Interviewer: The target is a transcription factor zinc-finger domain-containing protein from Planctomycetota.

Its sequence is: MPMPPYQVFCYTKDCKNLAKYKIAARWSDGVVGELKTYGLCCEECAGIWLERGRQRFAESGLTVGETLEPPGIYLLERGLRDQTLQRQCELEKRLLALT

The starting design, a 94-residue minibinder, is: DSKYKYKVIIIMRQIKPGKAAAYVRIFDSNGEPVDEVNRMDIDYNSPEDIDLLKIAVENLAKAVGMSEELLEEVLEKVLKDPNGTITVDVPPSQ

Modelled complex:
């Protein structure tokens, strides 16, 4: 995909920062896989959205054959497909250590 | 001569009664894909999920330059029906 010419903003209400991260988890039913989206956020709001995603993950009811990885922080790179986004494991560790 | 700057397709796919997966696909005036949002799970009985869906649609509308009237129409449709496809042509800026 070509890079879109418009900007995307953080989902946090009243936040005026650009989205930097996608909070997401890899889902599969054994046949297809998708990156399940929990939200888009700026760096400052990443902890809030990661925690919200983790709560949604804990409430997930999976059927037989489904898998869902715990939510993580993916670097939002405009023009890239979701399957190629890089997970930010060090940022996740730092943010989770504060809880 | 293109009648739209962007074409936005919002797909609400019902997973279970009252629960849907939302997908967004955005195309430029040449019909080339330029952006996407994949699988956002929405429980229509959850006020929190309804709020998330509203935020996502409002953020999208801001990004692509939807008019307030077009945004209100889109919101009404996505909030009403967990199983449907909405196609929106965003006109060129004036």
């Amino acid at each position: 995909m070509p890079m879109p010419p418009y900007q995307v903003f953080c989902y946090t209400k009243d936040c005026k920062n650009l989205a930097k991260y996608k909070i997401a988890a890899r889902w599969s039913d054994g046949v297809v896989g998708e990156l399940k989206t929990y939200g888009l956020c700026c760096e400052e709001c990443a902890g809030i959205w990661l925690e919200r995603g983790r709560q949604r993950f804990a409430e997930s009811g999976l059927t037989v054959g489904e898998t869902l990885e715990p939510p993580g922080i993916y670097l939002l790179e405009r023009g890239l497909r979701d399957q190629t986004l890089q997970r930010q494991c060090e940022l996740e560790k730092r943010l989770l250590a504060l809880t | 001569d293109s009648k739209y700057k962007y074409k936005v397709i919002i797909i609400m796919r019902q997973i279970k009664p009252g629960k849907a997966a939302a997908y967004v696909r955005i195309f430029d005036s040449n019909g080339e894909p330029v952006d996407e949002v994949n699988r956002m799970d929405i429980d229509y009985n959850s006020p929190e999920d309804i709020d998330l869906l509203k935020i996502a649609v409002e953020n999208l509308a801001k990004a692509v330059g939807m008019s307030e009237e077009l945004l209100e129409e889109v919101l009404e449709k996505v909030l009403k029906d967990p199983n449907g496809t909405i196609t929106v042509d965003v006109p060129p800026s004036q």

Where does it sit?

Designer: Across target strands bearing W27, E34, K36 and T37, an aromatic loop with Y6, F9 and Y11, and the arginines R56, R78 and R81. The complexes are computed models, and the binding outcomes are predictions drawn from them, not measurements.

Interviewer: The first step is D41T, on binder strand 4. The aspartate forms a salt bridge with target K36 and a backbone hydrogen bond to target R56. How does the variant bind compared with the start?

Designer: It is predicted to bind more weakly, so D41 stays. Threonine only grazes target K36, and the binder shifts. Losing the charge pair is the likely cost.

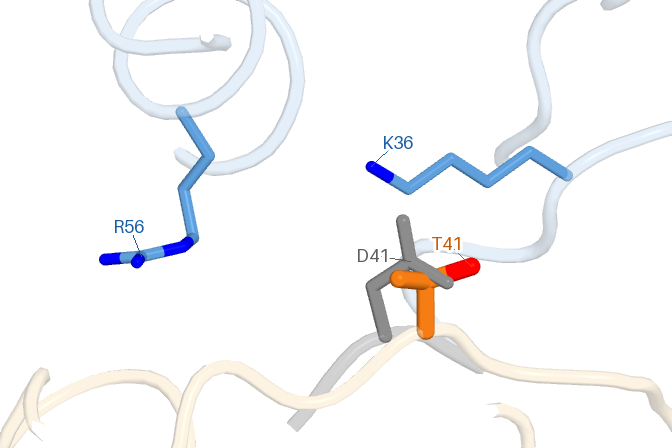
D41T beside target K36 and R56, with the old side chain gray, the new one orange and target residues blue. The close-ups each come from a single predicted structure, whose polar contacts are dashed; the text goes by what most predictions agree on, which may be fewer bonds.

Interviewer: Next come D35Q, E36Q and D41Q together. On strand 3, D35 contacts target P4, Y6 and R78, and E36 meets target M1 and R81; D41 pairs with target K36. If built, would this beat the best design so far?

Designer: Probably not; it is expected to fall short. The binder moves, with Q35 against target G79, Q36 making little contact and Q41 hydrogen-bonding to target E34 and K36. The lost salt bridges may explain it, though no single substitution can take the blame.

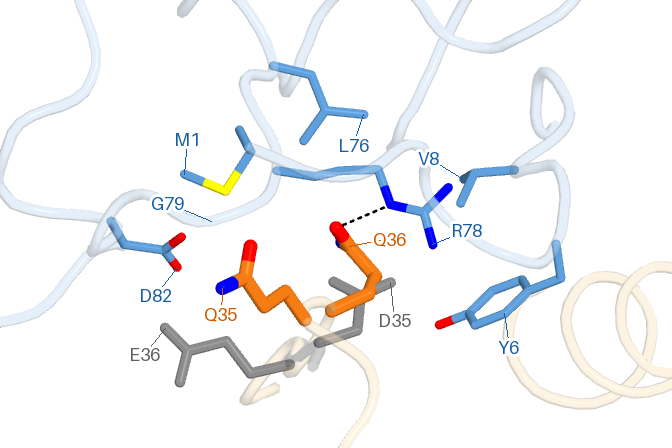
D35Q and E36Q near target M1, Y6, R78, G79 and D82.

Interviewer: Tighter or looser after D41Q alone, again replacing the partner of target K36?

Designer: Looser, by prediction. Glutamine rests against target W27 and K36 without a salt bridge, suggesting that polarity cannot stand in for charge here.

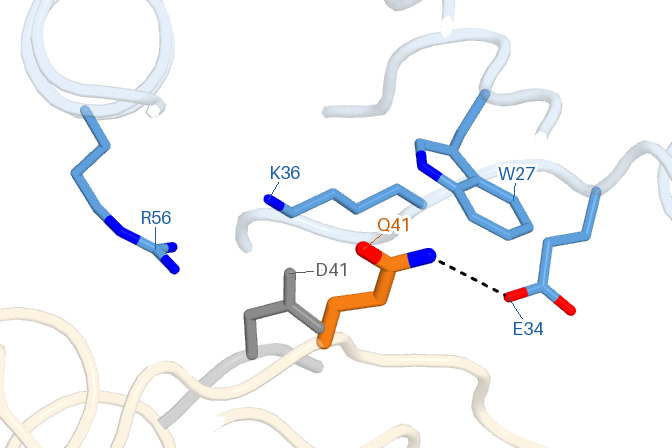
D41Q with target W27, E34, K36 and R56.

Interviewer: I55, on binder helix 1, leans on target Y11. Describe how I55L compares.

Designer: Its predicted binding is about the same, and ties are not carried forward. Leucine touches target K13 instead, perhaps an even trade.

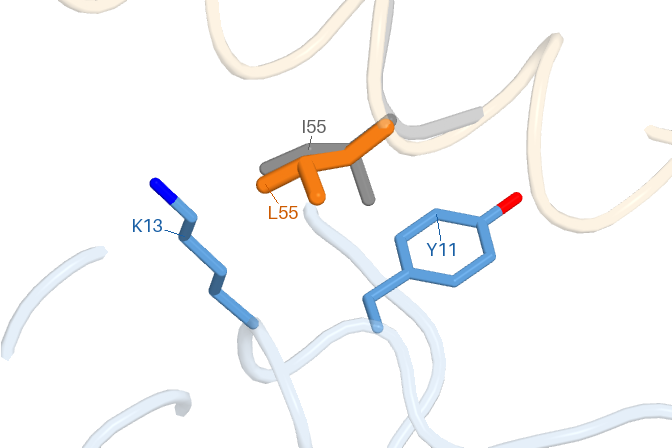
I55L beside target Y11 and K13.

Interviewer: V64, on the same helix, touches target Y6. Would V64L come out ahead?

Designer: Probably not; the models have them even. Leucine still meets target Y6, so its extra carbon seems to add little.

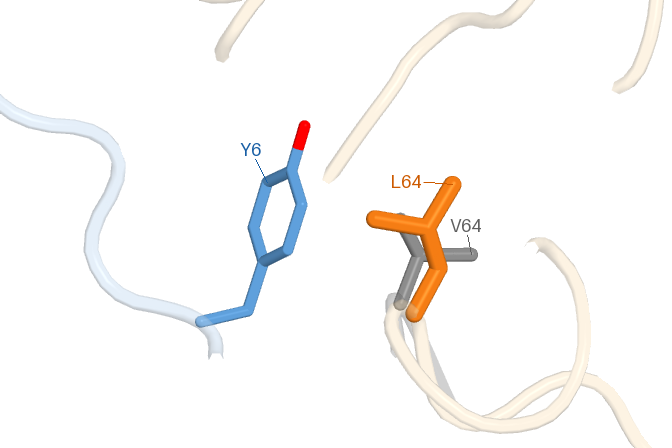
V64L beside target Y6.

Interviewer: Tighter or looser after D51N, at a helix 1 position with no lasting target contact?

Designer: Neither, in the prediction. Asparagine finds no partner either, which probably makes this charge dispensable.

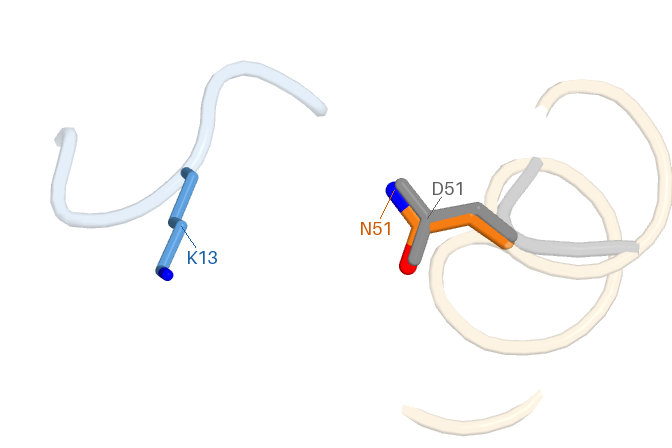
D51N shown with target K13.

Interviewer: D41Y puts an aromatic ring in place of the acid paired with target K36. How does it bind?

Designer: Far more weakly than the best design so far, the models say. Tyrosine lies against target K36 without the salt bridge, and binder E36 loses its own bridge to target R81. Added bulk may compound the missing charge.

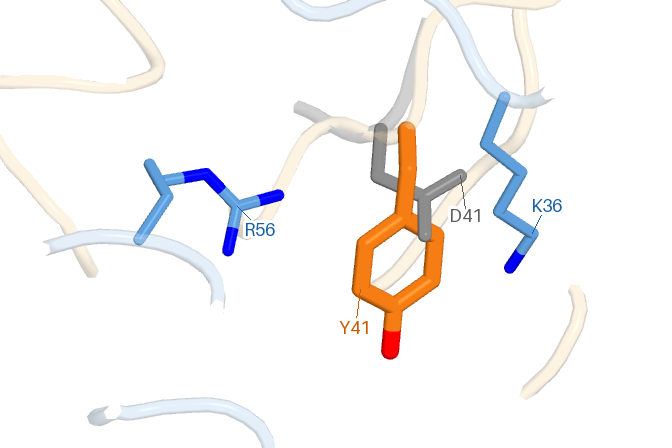
D41Y beside target K36 and R56.

Interviewer: K16, on binder strand 1, has no regular contact with the target. Would K16H do better?

Designer: Probably not; they are predicted to be level. Histidine also stays out of the interface, so there is presumably little to change.

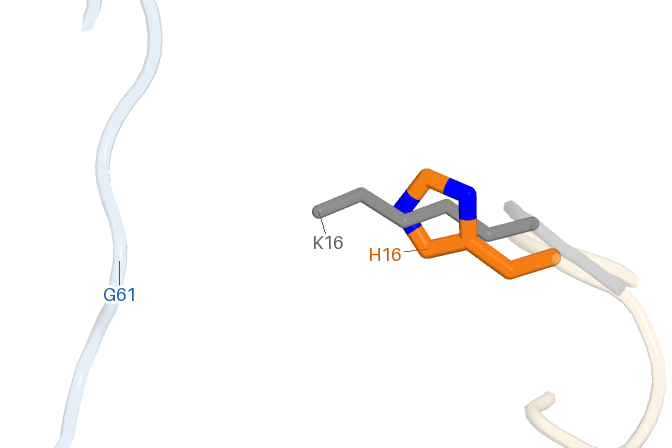
K16H shown with target G61.

Interviewer: I26, on binder strand 2, sits against target Y6. Tighter or looser after I26V?

Designer: Tighter, as computed, and it becomes the best design so far. Valine still touches target Y6, while binder N59 gains a hydrogen bond to the backbone of target C10 and binder P33 leaves target M1. The smaller side chain may let the aromatic loop settle more comfortably.

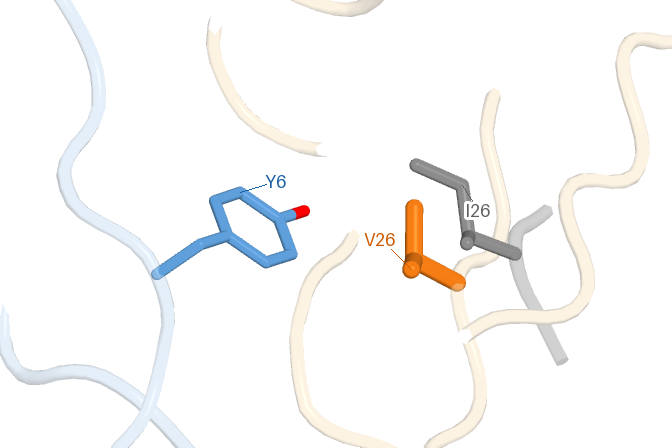
I26V beside target Y6.

Interviewer: Binder loop residue R39 lies along target W27, E34 and K36, with a salt bridge to that glutamate and a backbone hydrogen bond to target T37. How does R39P compare?

Designer: Its predicted binding is much weaker, so arginine stays. Proline keeps the backbone bond and touches target E34, but the salt bridge and the contacts with target W27 and K36 go, and the binder shifts. Its short, rigid ring probably cannot cover that surface.

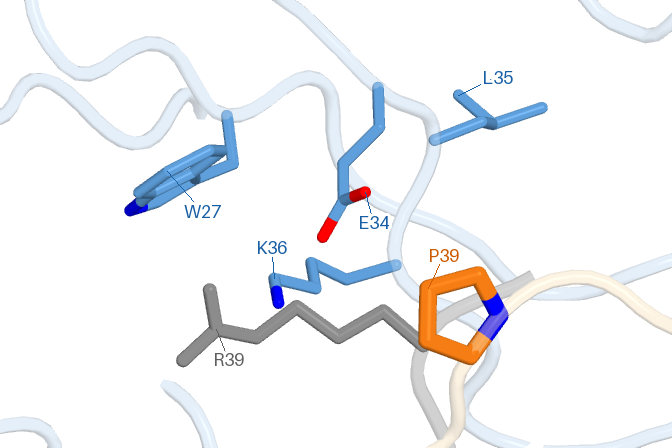
R39P with target W27, E34, L35 and K36.

Interviewer: P33, in a binder loop, now has no settled target contact. Would P33L beat the best design so far?

Designer: Most likely, yes; it is predicted to bind better and is kept alongside I26V. Leucine reaches target R81, and binder D49 gains a salt bridge to target R52. An arginine's carbon stem offers nonpolar surface, which may suit leucine, and removing proline may also free the loop.

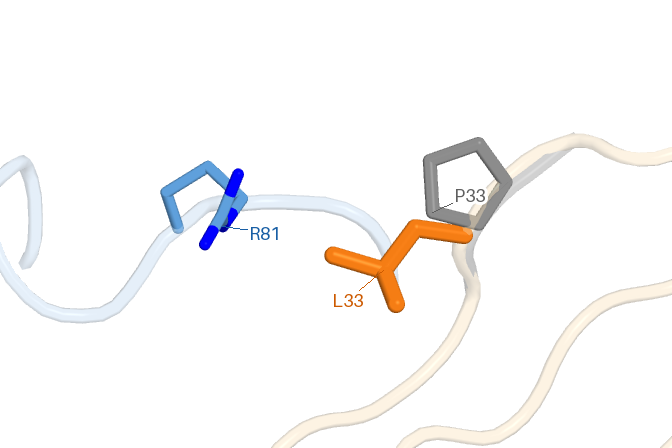
P33L beside target R81.

Interviewer: Now D35H, D41E and E68K. D35 touches and hydrogen-bonds to target Y6, D41 pairs with target K36, and E68, on helix 2, has no stable target contact. Tighter or looser?

Designer: Tighter in the models, so all three are carried forward. H35 keeps the interactions with target Y6, E41 keeps the salt bridge, and K68 stays unengaged, while binder D49 loses its bridge to target R52. These contacts don't explain the gain, and no one substitution can claim it.

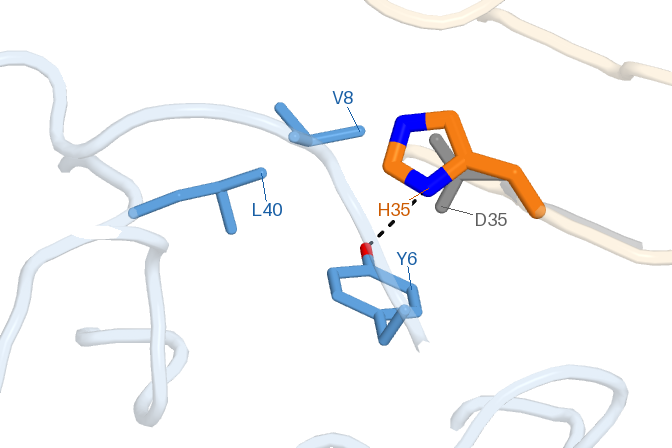
D35H with target Y6, V8 and L40.

Interviewer: Describe R39H, which replaces the arginine spanning target W27, E34 and K36.

Designer: It is expected to bind much as the best design so far does, so R39 remains. Histidine covers the same residues and keeps the backbone bond, with a hydrogen bond to target E34 replacing the salt bridge. Set beside proline, that suggests coverage matters more than charge here.

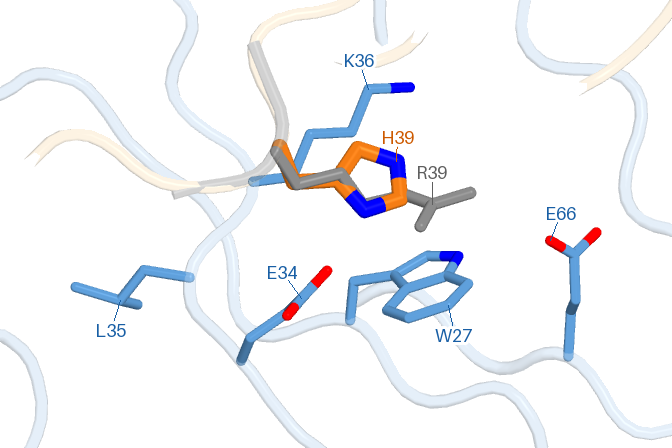
R39H with target W27, E34 and K36.

Interviewer: N59, on helix 1, touches target F9 and hydrogen-bonds to the backbone of target F9 and C10. Would N59D win?

Designer: Probably not; the prediction is a tie. Aspartate stays against target F9 but loses those bonds. A new salt bridge from binder D28 to target R78 may compensate.

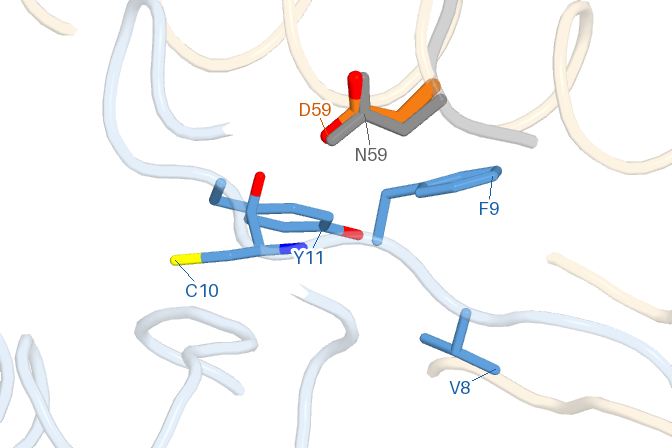
N59D with target V8, F9, C10 and Y11.

Interviewer: K62, further along that helix, also rests on target F9. Tighter or looser after K62N?

Designer: Neither, really, as modelled. Asparagine maintains the contact, so lysine's charge and length appear unnecessary.

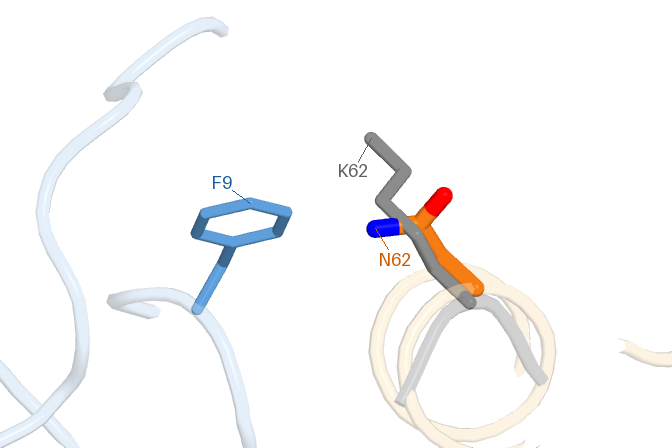
K62N beside target F9.

Interviewer: Take V34A, E41M and A56D together. V34, on strand 3, touches target R78 and bonds backbone to backbone with target G79. E41 pairs with target K36, and A56, on helix 1, meets target Y11. How does this variant bind?

Designer: Far more weakly, by prediction, and it is dropped. A34 only brushes the target, M41 loses the salt bridge, and D56 hydrogen-bonds to target Y11. Losing the acid at 41 fits earlier steps, but reduced packing at 34 or a charge beside the aromatic ring could also contribute.

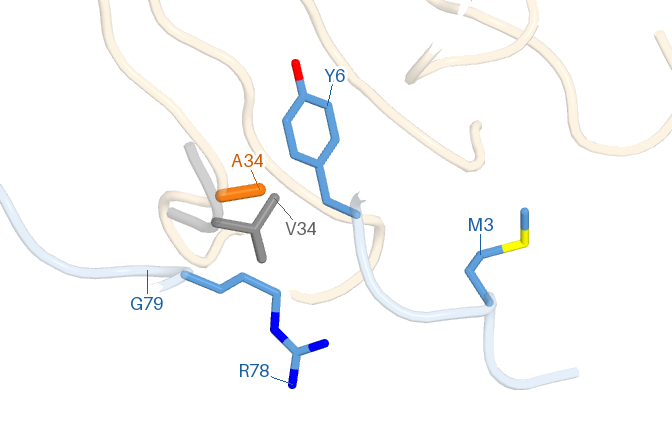
V34A with target M3, Y6, R78 and G79.

Interviewer: L52, on helix 1, contacts target Y11 and W49. If built, would L52I pull ahead?

Designer: Probably not; they are computed to be even. Isoleucine holds on to target W49 and exchanges target Y11 for R52, apparently a comparable fit.

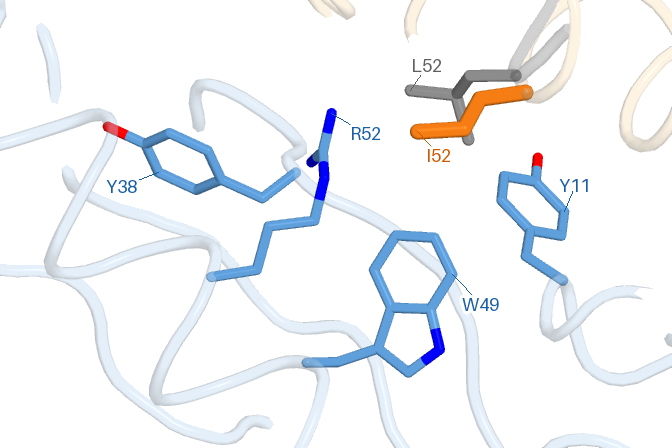
L52I with target Y11, Y38, W49 and R52.

Interviewer: Consider V37T, N38E and E48K. V37, on strand 3, touches target T37; loop residue N38 hydrogen-bonds to target T37 and D82; and E48, on helix 1, pairs with target R56. Tighter or looser?

Designer: Looser, the models indicate, so none is kept. The new threonine preserves valine's contact, but E38 brings negative charge close to target D82, and K48 loses the salt bridge. Either electrostatic change could be responsible.

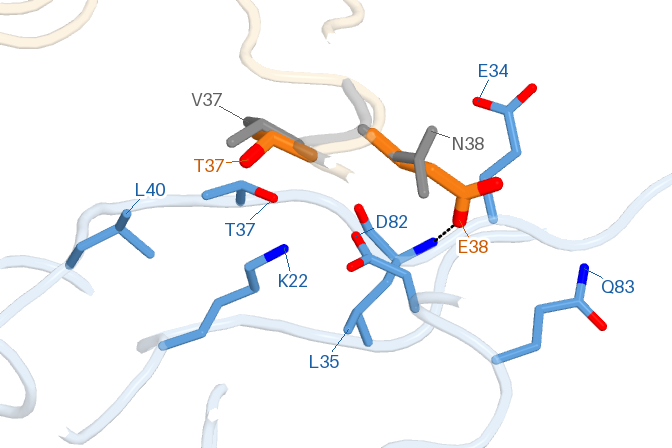
N38E and V37T with target E34, L35, T37 and D82.

Interviewer: Binder E36 forms a salt bridge with target R81 and hydrogen bonds with target K22 and D82, while sitting near that aspartate's negative charge. How does E36Q alone compare?

Designer: Predicted binding is essentially unchanged, so E36 stays. Glutamine retains the packing and hydrogen bonds. It gives up both an attraction and a repulsion, which may cancel.

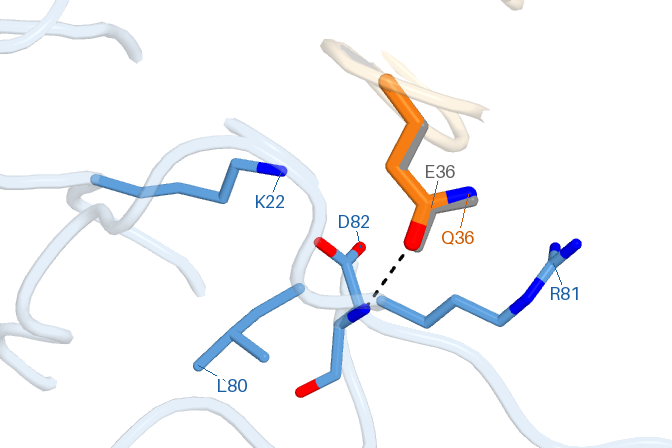
E36Q with target K22, L80, R81 and D82.

Interviewer: Which design is best overall?

Designer: The one carrying I26V, P33L, D35H, D41E and E68K. It is predicted to bind far better than the start, and its interface is modelled with confidence.

Its sequence is: DSKYKYKVIIIMRQIKPGKAAAYVRVFDSNGELVHEVNRMEIDYNSPEDIDLLKIAVENLAKAVGMSKELLEEVLEKVLKDPNGTITVDVPPSQ

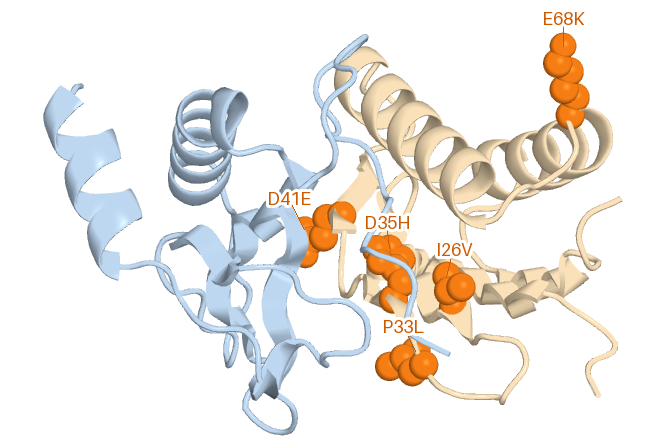
The final complex, with the target pale blue, the binder pale orange and side chains that differ from the start as orange spheres.

Interviewer: What does this target want from a binder?

Designer: The predictions favor an acid at binder position 41, facing target K36; every variant without one fares worse. At 39 they favor a side chain that covers target W27 and K36 and bonds to target E34, as arginine and histidine do, while the backbone at binder 38 and 39 pairs with target T37.

They also prefer valine to isoleucine at 26, against target Y6, and leucine to proline at 33, against target R81. Histidine at 35 hydrogen-bonds to target Y6, though its own contribution is uncertain. Helix 1 covers target F9, Y11 and W49, tolerating modest substitutions at binder positions 52, 55, 59, 62 and 64.

They argue against neutral residues at 41, especially tyrosine, and against proline at 39. Less certainly, since these changes come in groups, they discourage trimming binder V34, placing an acid at 38 or 56, and reversing the charge at 48, opposite target R56.